User: The surface a nanobody covers here, on a TIGR04540 family protein from Clostridium, is mostly helical, with a loop at the end of the chain alongside. It mixes greasy patches with a good deal of negative charge. These are the two chains, each numbered sequentially from its first residue.
Target: MRAKYKNPKDLGISLKDLVDLYQDNLMEFDHLEEKVTKIVEASKEIFYKNGKIATKIADILEPERIEIINGILAEK
Starting nanobody: QVQLQESGGGLVQAGGSLRLSCAASGRNNNFHAMGWFRQAPGKEREFVTAIRLGSGSTNYADSVKGRFTISRDNAKNTAYLQMNSLKPEDTAVYYCAGTWSRRVRDAEMYAYWGQGTQVTVSS

Predicted complex (target, then binder):
């Protein structure tokens, strides 16, 4: 996984894959949290639009994965 | 979708004990933490306790420390709340909830909630 993304589709797919590994019990929560936090921080200009997850990324993630990511990204 | 089902509520005399259960079923039931909140009539919902499912670490509201104990059974995806030395002020609807946030005291961070179970403590 790259630390920084320029393409919203690639960012969305990378986040989806991380969440899927976690939901399949192939990654622990602390590891998922570290990866998601670093990726979003490095690419926040394409992850967020108007204070929300960019529509293209949200469509790739779908609501269930967004719930997990929102829980992770909640104020640190 | 995950579903949370509470059980074990009821009527008990002050000084008594109750044990609440919360079973998580369905997909996406691998929360970071499960917690219990309560709401008495006319009051805001308040945090009672939470357990982080990976580490087993617990967090308690000051008002219940030493009287309530949260635990979990990983094989059954179930959290338990043992309530001892119950007081009339413990009377409330108790809600189980699940979260992926480390902010376990904040009800806003909980994505899924049970329907609640009534606990009534008579004097």
């Amino acid at each position: 996984m790259r630390a920084k993304y320029k393409n919203p589709k690639d960012l969305g797919i990378s986040l989806k894959d991380l969440v899927d590994l976690y939901q399949d019990n192939l990654m622990e929560f602390d590891h998922l949290e570290e990866k998601v936090t670093k990726i979003v921080e490095a690419s926040k200009e394409i992850f967020y639009k108007n204070g929300k997850i960019a529509t293209k990324i949200a469509d790739i993630l779908e609501p269930e994965r967004i719930e997990i990511i929102n829980g992770i990204l909640a104020e640190k | 979708q995950v579903q949370l089902q509470e059980s074990g509520g009821g009527l008990v005399q002050a000084g008594g004990s109750l044990r609440l259960s919360c079973a998580a079923s369905g997909r996406n039931n691998n929360f970071h933490a499960m917690g219990w909140f309560r709401q008495a009539p006319g009051k805001e919902r308040e945090f009672v306790t939470a357990i982080r499912l990976g580490s087993g670490s617990t967090n308690y509201a000051d008002s219940v420390k030493g009287r309530f104990t949260i635990s979990r059974d990983n094989a059954k995806n179930t959290a338990y709340l043992q309530m001892n030395s119950l007081k009339p002020e413990d009377t409330a609807v108790y809600y189980c909830a699940g979260t992926w946030s480390r902010r376990v005291r904040d009800a806003e961070m909980y994505a899924y909630w049970g329907q609640g179970t009534q606990v009534t403590v008579s004097s």
What holds them together at the outset?

Advisor: Two of the nanobody's loops do the work. From CDR1, Asn28 hydrogen-bonds to the target's Gln23, Asn30 bonds through its backbone to Tyr22 and lies against it, and His32 rests on Phe29. From CDR3, Trp100 covers Tyr22, Phe29, Glu67 and Ile68, Ser101 sits on Gly71, Arg102 forms salt bridges with Asp30 and Glu33, and Tyr112 bonds to Glu67. All of this is computed, not measured: the structures are models, and the effects on binding are predictions scored from them.

User: Start with CDR1, where His32 sits against the target's Phe29. Is the H32Q variant predicted to retain less affinity for the target than the incumbent?

Advisor: No, it is predicted to hold more, a plain gain, so H32Q becomes the incumbent. Gln32 still rests on Phe29. The contacts look alike, so they don't explain the improvement.

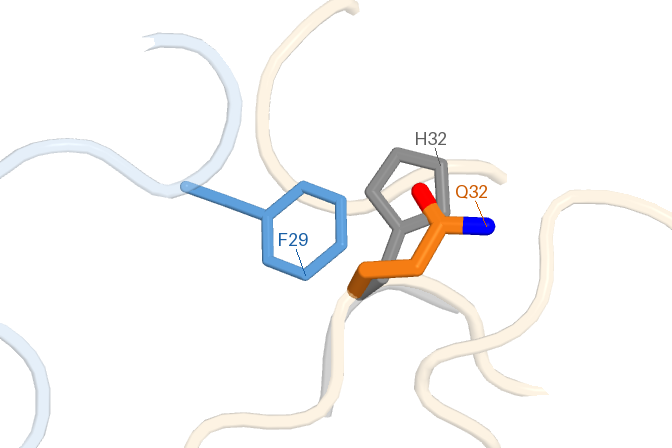
H32Q beside the target's Phe29, with the old side chain in gray, the new one in orange and the target residue in blue. The close-ups each come from a single predicted structure, whose polar contacts are dashed; only those that persist from model to model count as bonds in the text.

User: The next candidate is N29D/Q32H/M109R. Asn29 has no lasting contact with the target, Gln32 lies on Phe29, and Met109 in CDR3 only grazes Ala74. Do these mutations make a weaker binder, by prediction?

Advisor: Yes, plainly weaker, and the incumbent stays. Arg109 does gain a hydrogen bond to the backbone of Ala74, and Arg102 now reaches Glu75, but Ser101 leaves Gly71. Q32H undoes the earlier gain, which probably accounts for some of the drop; the shares of the other two can't be separated.

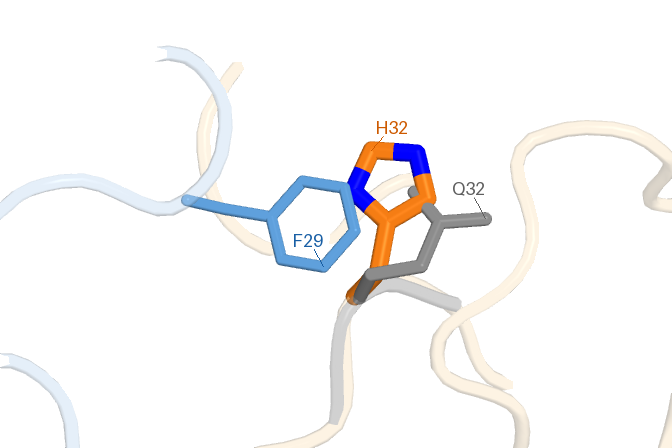
Q32H, from the triple mutant, beside the target's Phe29.

User: Asn30 looks busier. Its backbone and side chain both bond to Tyr22, it lies against that ring, and it bonds to Gln23. Is N30D likely to hurt the interaction?

Advisor: Yes, the predicted harm is large, and the mutation is dropped. The model no longer settles on a reliable interface, so there are no new contacts to read. A likely reason is that aspartate puts a negative charge where a neutral amide sat, on a surface already rich in acid.

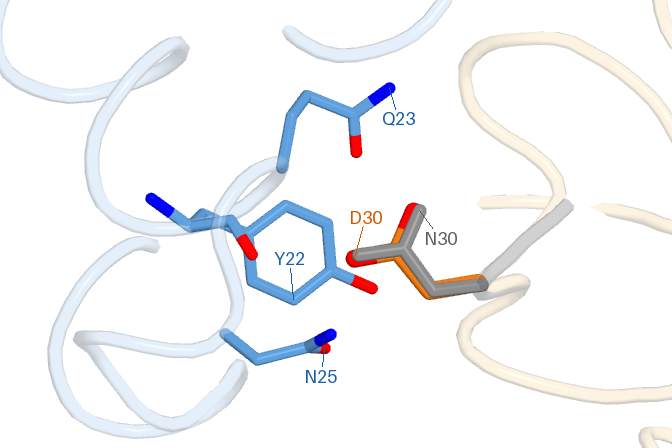
N30D laid onto the earlier design's pose, near the target's Tyr22, Gln23 and Asn25.

User: Asn28 bonds to Gln23 and touches Ile68. What does N28H do to the binder's predicted affinity?

Advisor: Nothing meaningful; it holds steady, and the incumbent is kept. His28 bonds to both Gln23 and Glu64 and lies against them, while Tyr112 loses its contacts with Glu67. Gain and loss may roughly cancel.

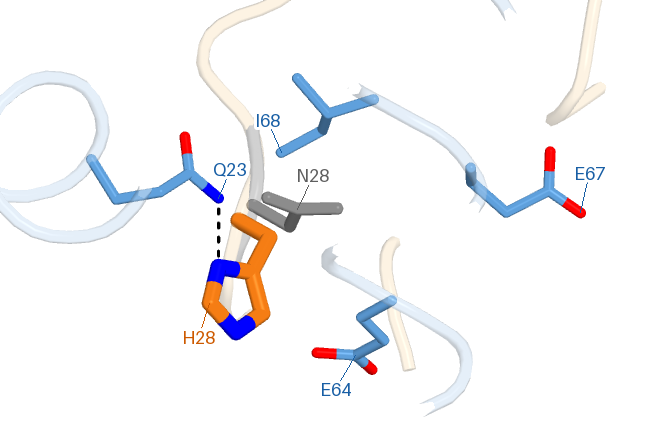
N28H among the target's Gln23, Glu64, Glu67 and Ile68.

User: Now Trp100, which covers Tyr22, Phe29, Glu67 and Ile68. Is the W100Y variant expected to retain less affinity than the incumbent?

Advisor: Yes, it is expected to retain less, by a plain margin, so Trp100 stays. Tyr100 keeps Glu67 and Ile68 but gives up Tyr22 and Phe29. Asn28 and the backbone of Gln1 pick up bonds to Glu64, yet Tyr112 lets go of Glu67. The smaller ring probably covers too little of the greasy patch when the rest of the binder is unchanged.

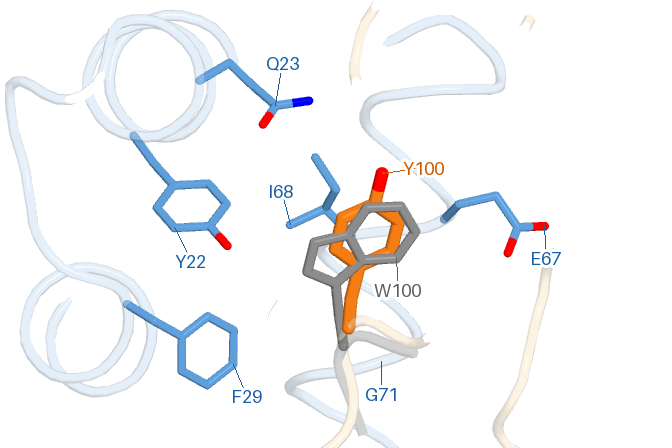
W100Y over the target's Tyr22, Phe29, Glu67 and Ile68.

User: What about a charged side chain in the same place? Does W100E make this a weaker binder, as predicted?

Advisor: Yes, far weaker, and it goes no further. No dependable interface is modelled. Glutamate offers neither an aromatic ring nor a greasy surface, and its negative charge would probably sit badly near the target's Glu67.

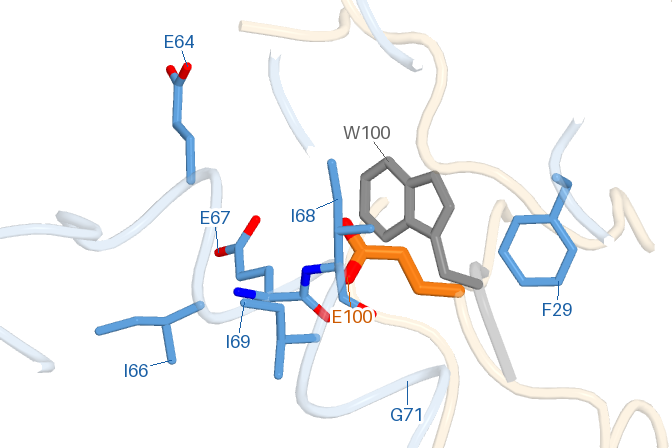
W100E laid onto the earlier design's pose, near the target's Phe29, Glu64, Glu67 and Ile68.

User: Further along CDR3, Arg103 bonds to the backbone of Glu75 and lies along Glu75 and Lys76. Is R103K likely to hurt the interaction?

Advisor: No, the interaction is predicted to stay about the same, and the incumbent is unchanged. Lys103 keeps only its contact with Glu75. Since the positive charge survives and little else changes, the lost contacts were probably worth little.

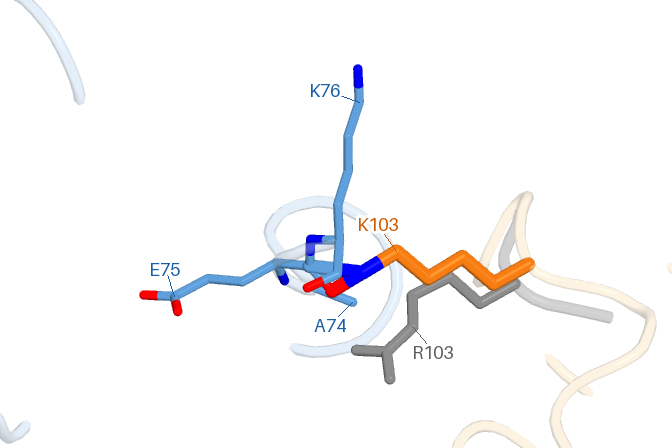
R103K beside the target's Ala74, Glu75 and Lys76.

User: And R103F, at the same spot? What does it do to the predicted affinity?

Advisor: It raises it by a large margin, so R103F joins H32Q in the incumbent. Phe103 lies against Glu75 and Lys76, and the binder's Asp106 and Met109 now touch Lys76 too. In exchange, Trp100 leaves Tyr22, Ser101 leaves Gly71, and Arg102 loses its salt bridge with Asp30. The likely benefit is a broad greasy ring in place of a positive charge that sat beside the target's own lysine.

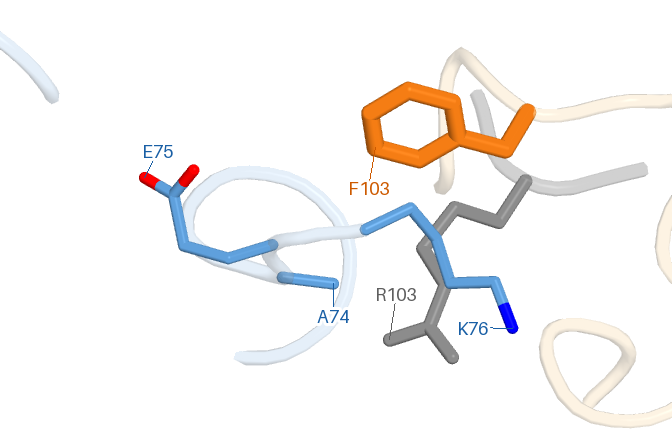
R103F beside the target's Ala74, Glu75 and Lys76.

User: Take S55D/W100F/Y112N next. Ser55, in CDR2, has no lasting contact; Trp100 now covers Phe29, Glu67 and Ile68; Tyr112 bonds to Glu67 and lies against it. Is this candidate predicted to retain less affinity than the incumbent?

Advisor: Yes, far less, and the incumbent stands. The model finds no trustworthy interface. With three mutations at once, the blame can't be assigned to any one of them.

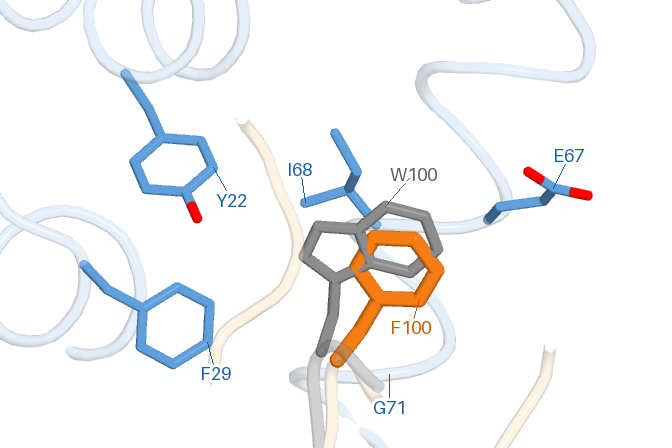
W100F, from the triple mutant, laid onto the earlier design's pose near the target's Phe29, Glu67 and Ile68.

User: Then Tyr112 alone, with its bond to Glu67. Does Y112F make a weaker binder, by prediction?

Advisor: Yes, plainly weaker, so Tyr112 is retained. Phe112 has no lasting contact with the target, though Ser101 returns to Gly71. Phenylalanine lacks tyrosine's hydroxyl, so it can't replace the side-chain hydrogen bond to Glu67, which probably explains the loss.

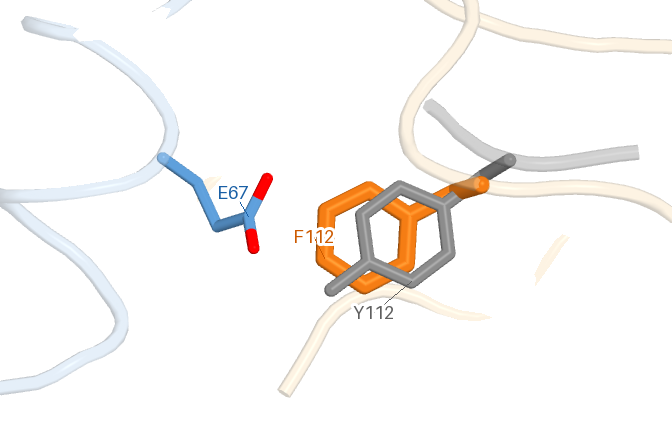
Y112F beside the target's Glu67.

User: The next candidate is N28F/F31V/F103M. Asn28 now bonds to Gln23, Glu67 and the backbone of Glu64, and touches Ile68; Phe31 brushes Tyr22; Phe103 lies on Glu75 and Lys76. Is this set likely to hurt the interaction?

Advisor: Yes, the predicted damage is large, and none of the three is carried forward. No reliable interface remains in the model. N28F does remove a polar side chain with several hydrogen bonds, a plausible contributor, but the set can't be untangled.

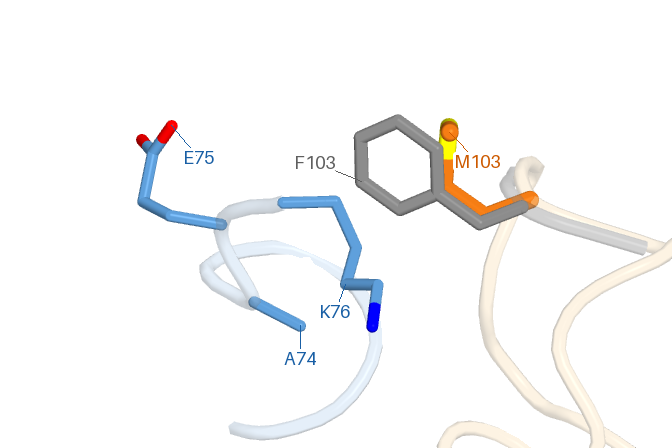
F103M, from the triple mutant, laid onto the earlier design's pose near the target's Ala74, Glu75 and Lys76.

User: What does W100F do on its own, given that Trp100 covers Phe29, Glu67 and Ile68?

Advisor: It lowers the predicted affinity by a large margin, and Trp100 stays. The modelled interface is not dependable. Phenylalanine is aromatic but smaller, so it probably fills the site less well in this otherwise unchanged binder.

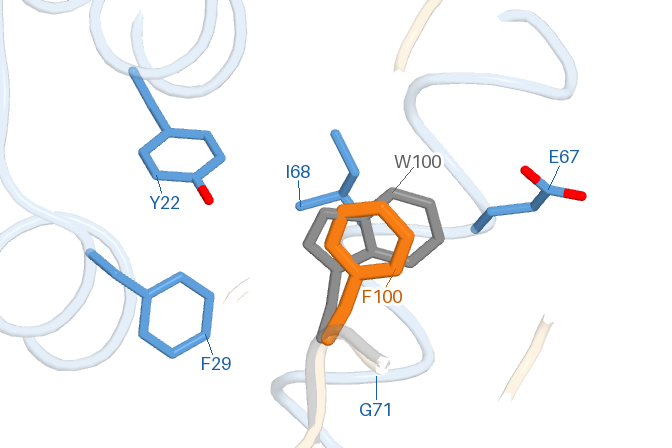
W100F alone, laid onto the earlier design's pose near the target's Phe29, Glu67 and Ile68.

User: Consider W100F/R102K/Y112N. Besides the contacts of Trp100 and Tyr112 already described, Arg102 has a salt bridge with Glu33 and bonds to the backbone of Ile72. Is this variant expected to retain less affinity than the incumbent?

Advisor: Yes, far less, and the incumbent holds. Again there is no interface to trust. W100F alone was already predicted to do this much harm, so the result says little about R102K.

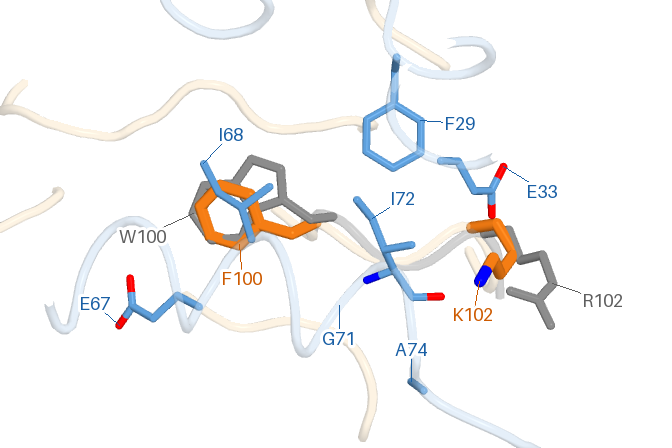
R102K and W100F laid onto the earlier design's pose near the target's Glu33, Glu67, Ile68 and Ile72.

User: Met109 now touches Lys76. Does M109Y make this a weaker binder, as modelled?

Advisor: No, predicted binding is about unchanged, and Met109 is kept. Tyr109 lies on Ala74 and bonds to the backbone of Glu75. Ser101, Arg102 and Phe103 gain contacts nearby, while Asp106 leaves Lys76. The new contacts bring no clear net benefit, so this spot seems tolerant.

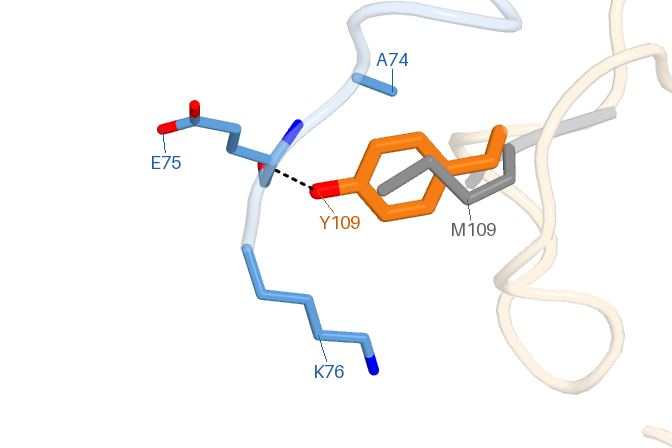
M109Y beside the target's Ala74, Glu75 and Lys76.

User: S101T/D106Y/Y112H changes three CDR3 residues: Ser101, lightly touching Gly71; Asp106, against Lys76; and Tyr112, bonded to Glu67. Is it likely to hurt the interaction?

Advisor: Yes, severely, according to the prediction, and all three mutations are set aside. The model gives no firm interface. Losing Asp106's negative charge near Lys76 may contribute, but nothing here isolates it.

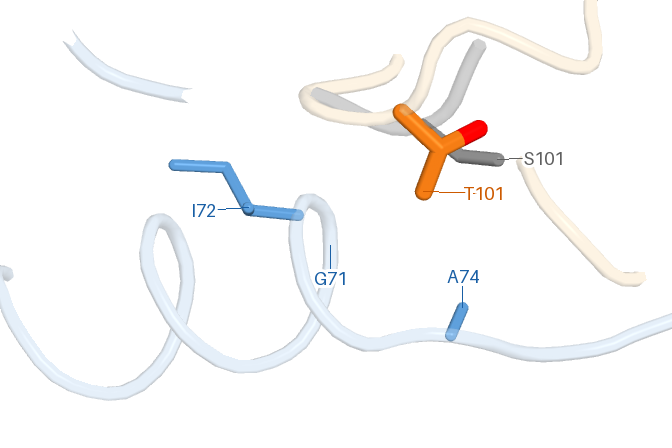
S101T, from the triple mutant, laid onto the earlier design's pose near the target's Gly71, Ile72 and Ala74.

User: Back to Asn30, whose backbone bonds to Tyr22 while the residue lies against that ring. What does N30G do to the predicted affinity?

Advisor: It lowers it by a large margin, so Asn30 stays. This time the interface is modelled clearly. Gly30 keeps the backbone bond, and Asn29 and Trp100 move onto Tyr22, but Asn28 loses its bonds to Gln23 and the backbone of Glu64, along with its contact with Ile68. Without a side chain at 30, the loop probably can't hold its neighbours in place as well.

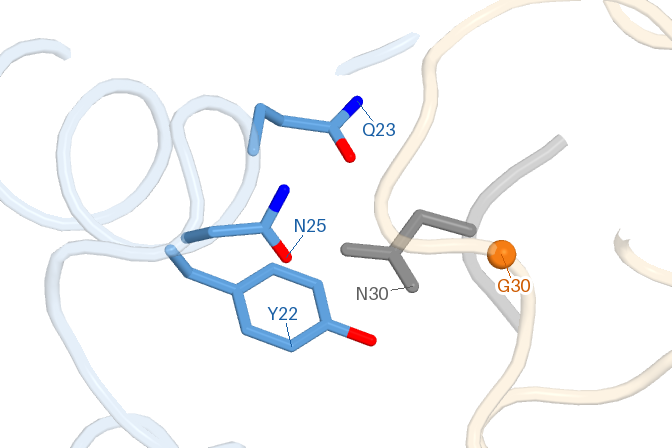
N30G near the target's Tyr22, Gln23 and Asn25.

User: N30L/F103N/D106G alters Asn30 again, plus Phe103, which lies on Glu75 and Lys76, and Asp106, which touches Lys76. Is it predicted to retain less affinity than the incumbent?

Advisor: Yes, far less, and the incumbent remains. No reliable interface is modelled. Both single changes at Asn30 were also predicted to be very costly, so N30L is a reasonable suspect, though not a proven one.

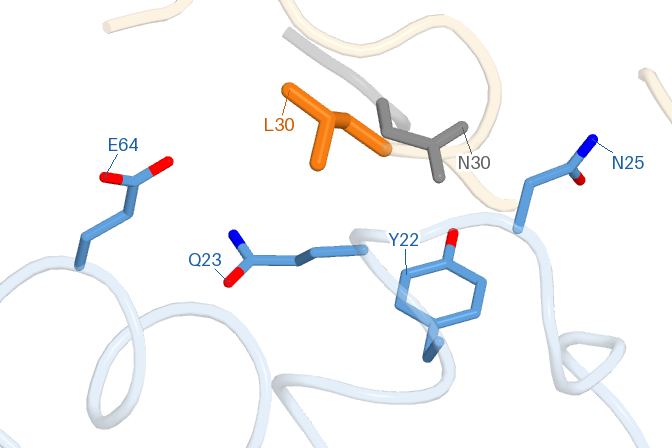
N30L, from the triple mutant, near the target's Tyr22, Gln23, Asn25 and Glu64.

User: Now N29S/W100F/Y112N. Asn29 has no lasting contact, Trp100 covers Phe29, Glu67 and Ile68, and Tyr112 bonds to Glu67 and lies against it. Does this make a weaker binder, by prediction?

Advisor: No, a stronger one, by a plain margin, and all three mutations enter the incumbent. Phe100 keeps Glu67 and Ile68 but not Phe29, Asn112 still bonds to Glu67, and Ser101 regains Gly71. Asn112's polar side chain preserves a bond that phenylalanine could not. The contacts don't explain why W100F is tolerated here: it failed alone, and it failed with Y112N when S55D was the third mutation. Ser29 itself has no lasting contact.

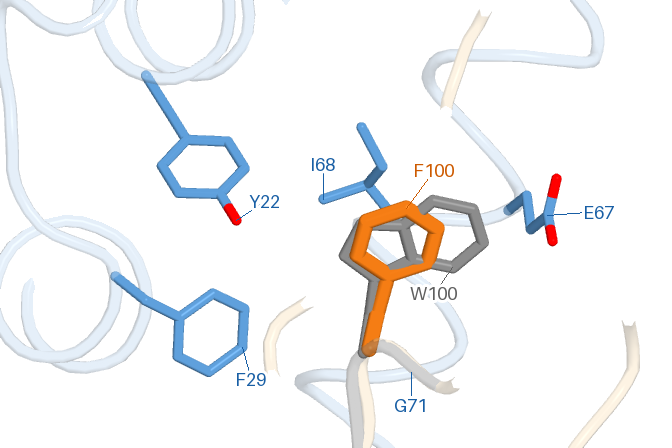
W100F, from the N29S/W100F/Y112N candidate, near the target's Phe29, Glu67, Ile68 and Gly71.

User: Which design is the overall best, and what does this target want from a binder?

Advisor: The best is the starting nanobody with H32Q, R103F and N29S/W100F/Y112N, predicted to bind far better than the start.
Best design: QVQLQESGGGLVQAGGSLRLSCAASGRNSNFQAMGWFRQAPGKEREFVTAIRLGSGSTNYADSVKGRFTISRDNAKNTAYLQMNSLKPEDTAVYYCAGTFSRFVRDAEMYANWGQGTQVTVSS

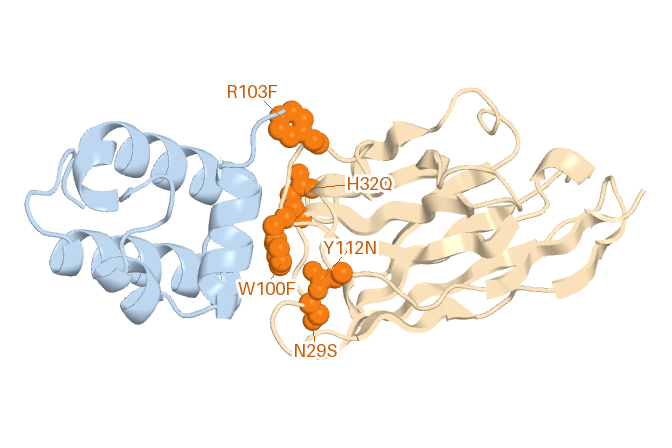
The whole complex, with the target in pale blue, the binder in pale orange and the side chains that differ from the start as orange spheres.

Advisor: The predictions favor asparagine at 30, against the target's Tyr22: aspartate and glycine each cost a great deal. At 28 they favor a polar residue that can bond to Gln23 and Glu64; asparagine and histidine score alike. Gln32 is preferred to His32 beside Phe29.

In CDR3, position 100 needs an aromatic side chain over Glu67 and Ile68. Tryptophan is the safer choice when nothing else changes, while phenylalanine succeeds only alongside N29S and Y112N. Position 103 favors phenylalanine against Glu75 and Lys76, with arginine and lysine well behind. Position 112 needs a side chain that can hydrogen-bond to Glu67, as tyrosine and asparagine do. Position 109 accepts methionine or tyrosine.

Arg102, paired with Glu33, and Asp106, paired with Lys76, make sense by charge, but they were changed only in company, so their importance is inferred. What to avoid is clearer: negative charge at 30 or 100, and a purely greasy ring at 112. The W100F results add a caution: a mutation that fails alone may still work in the right company.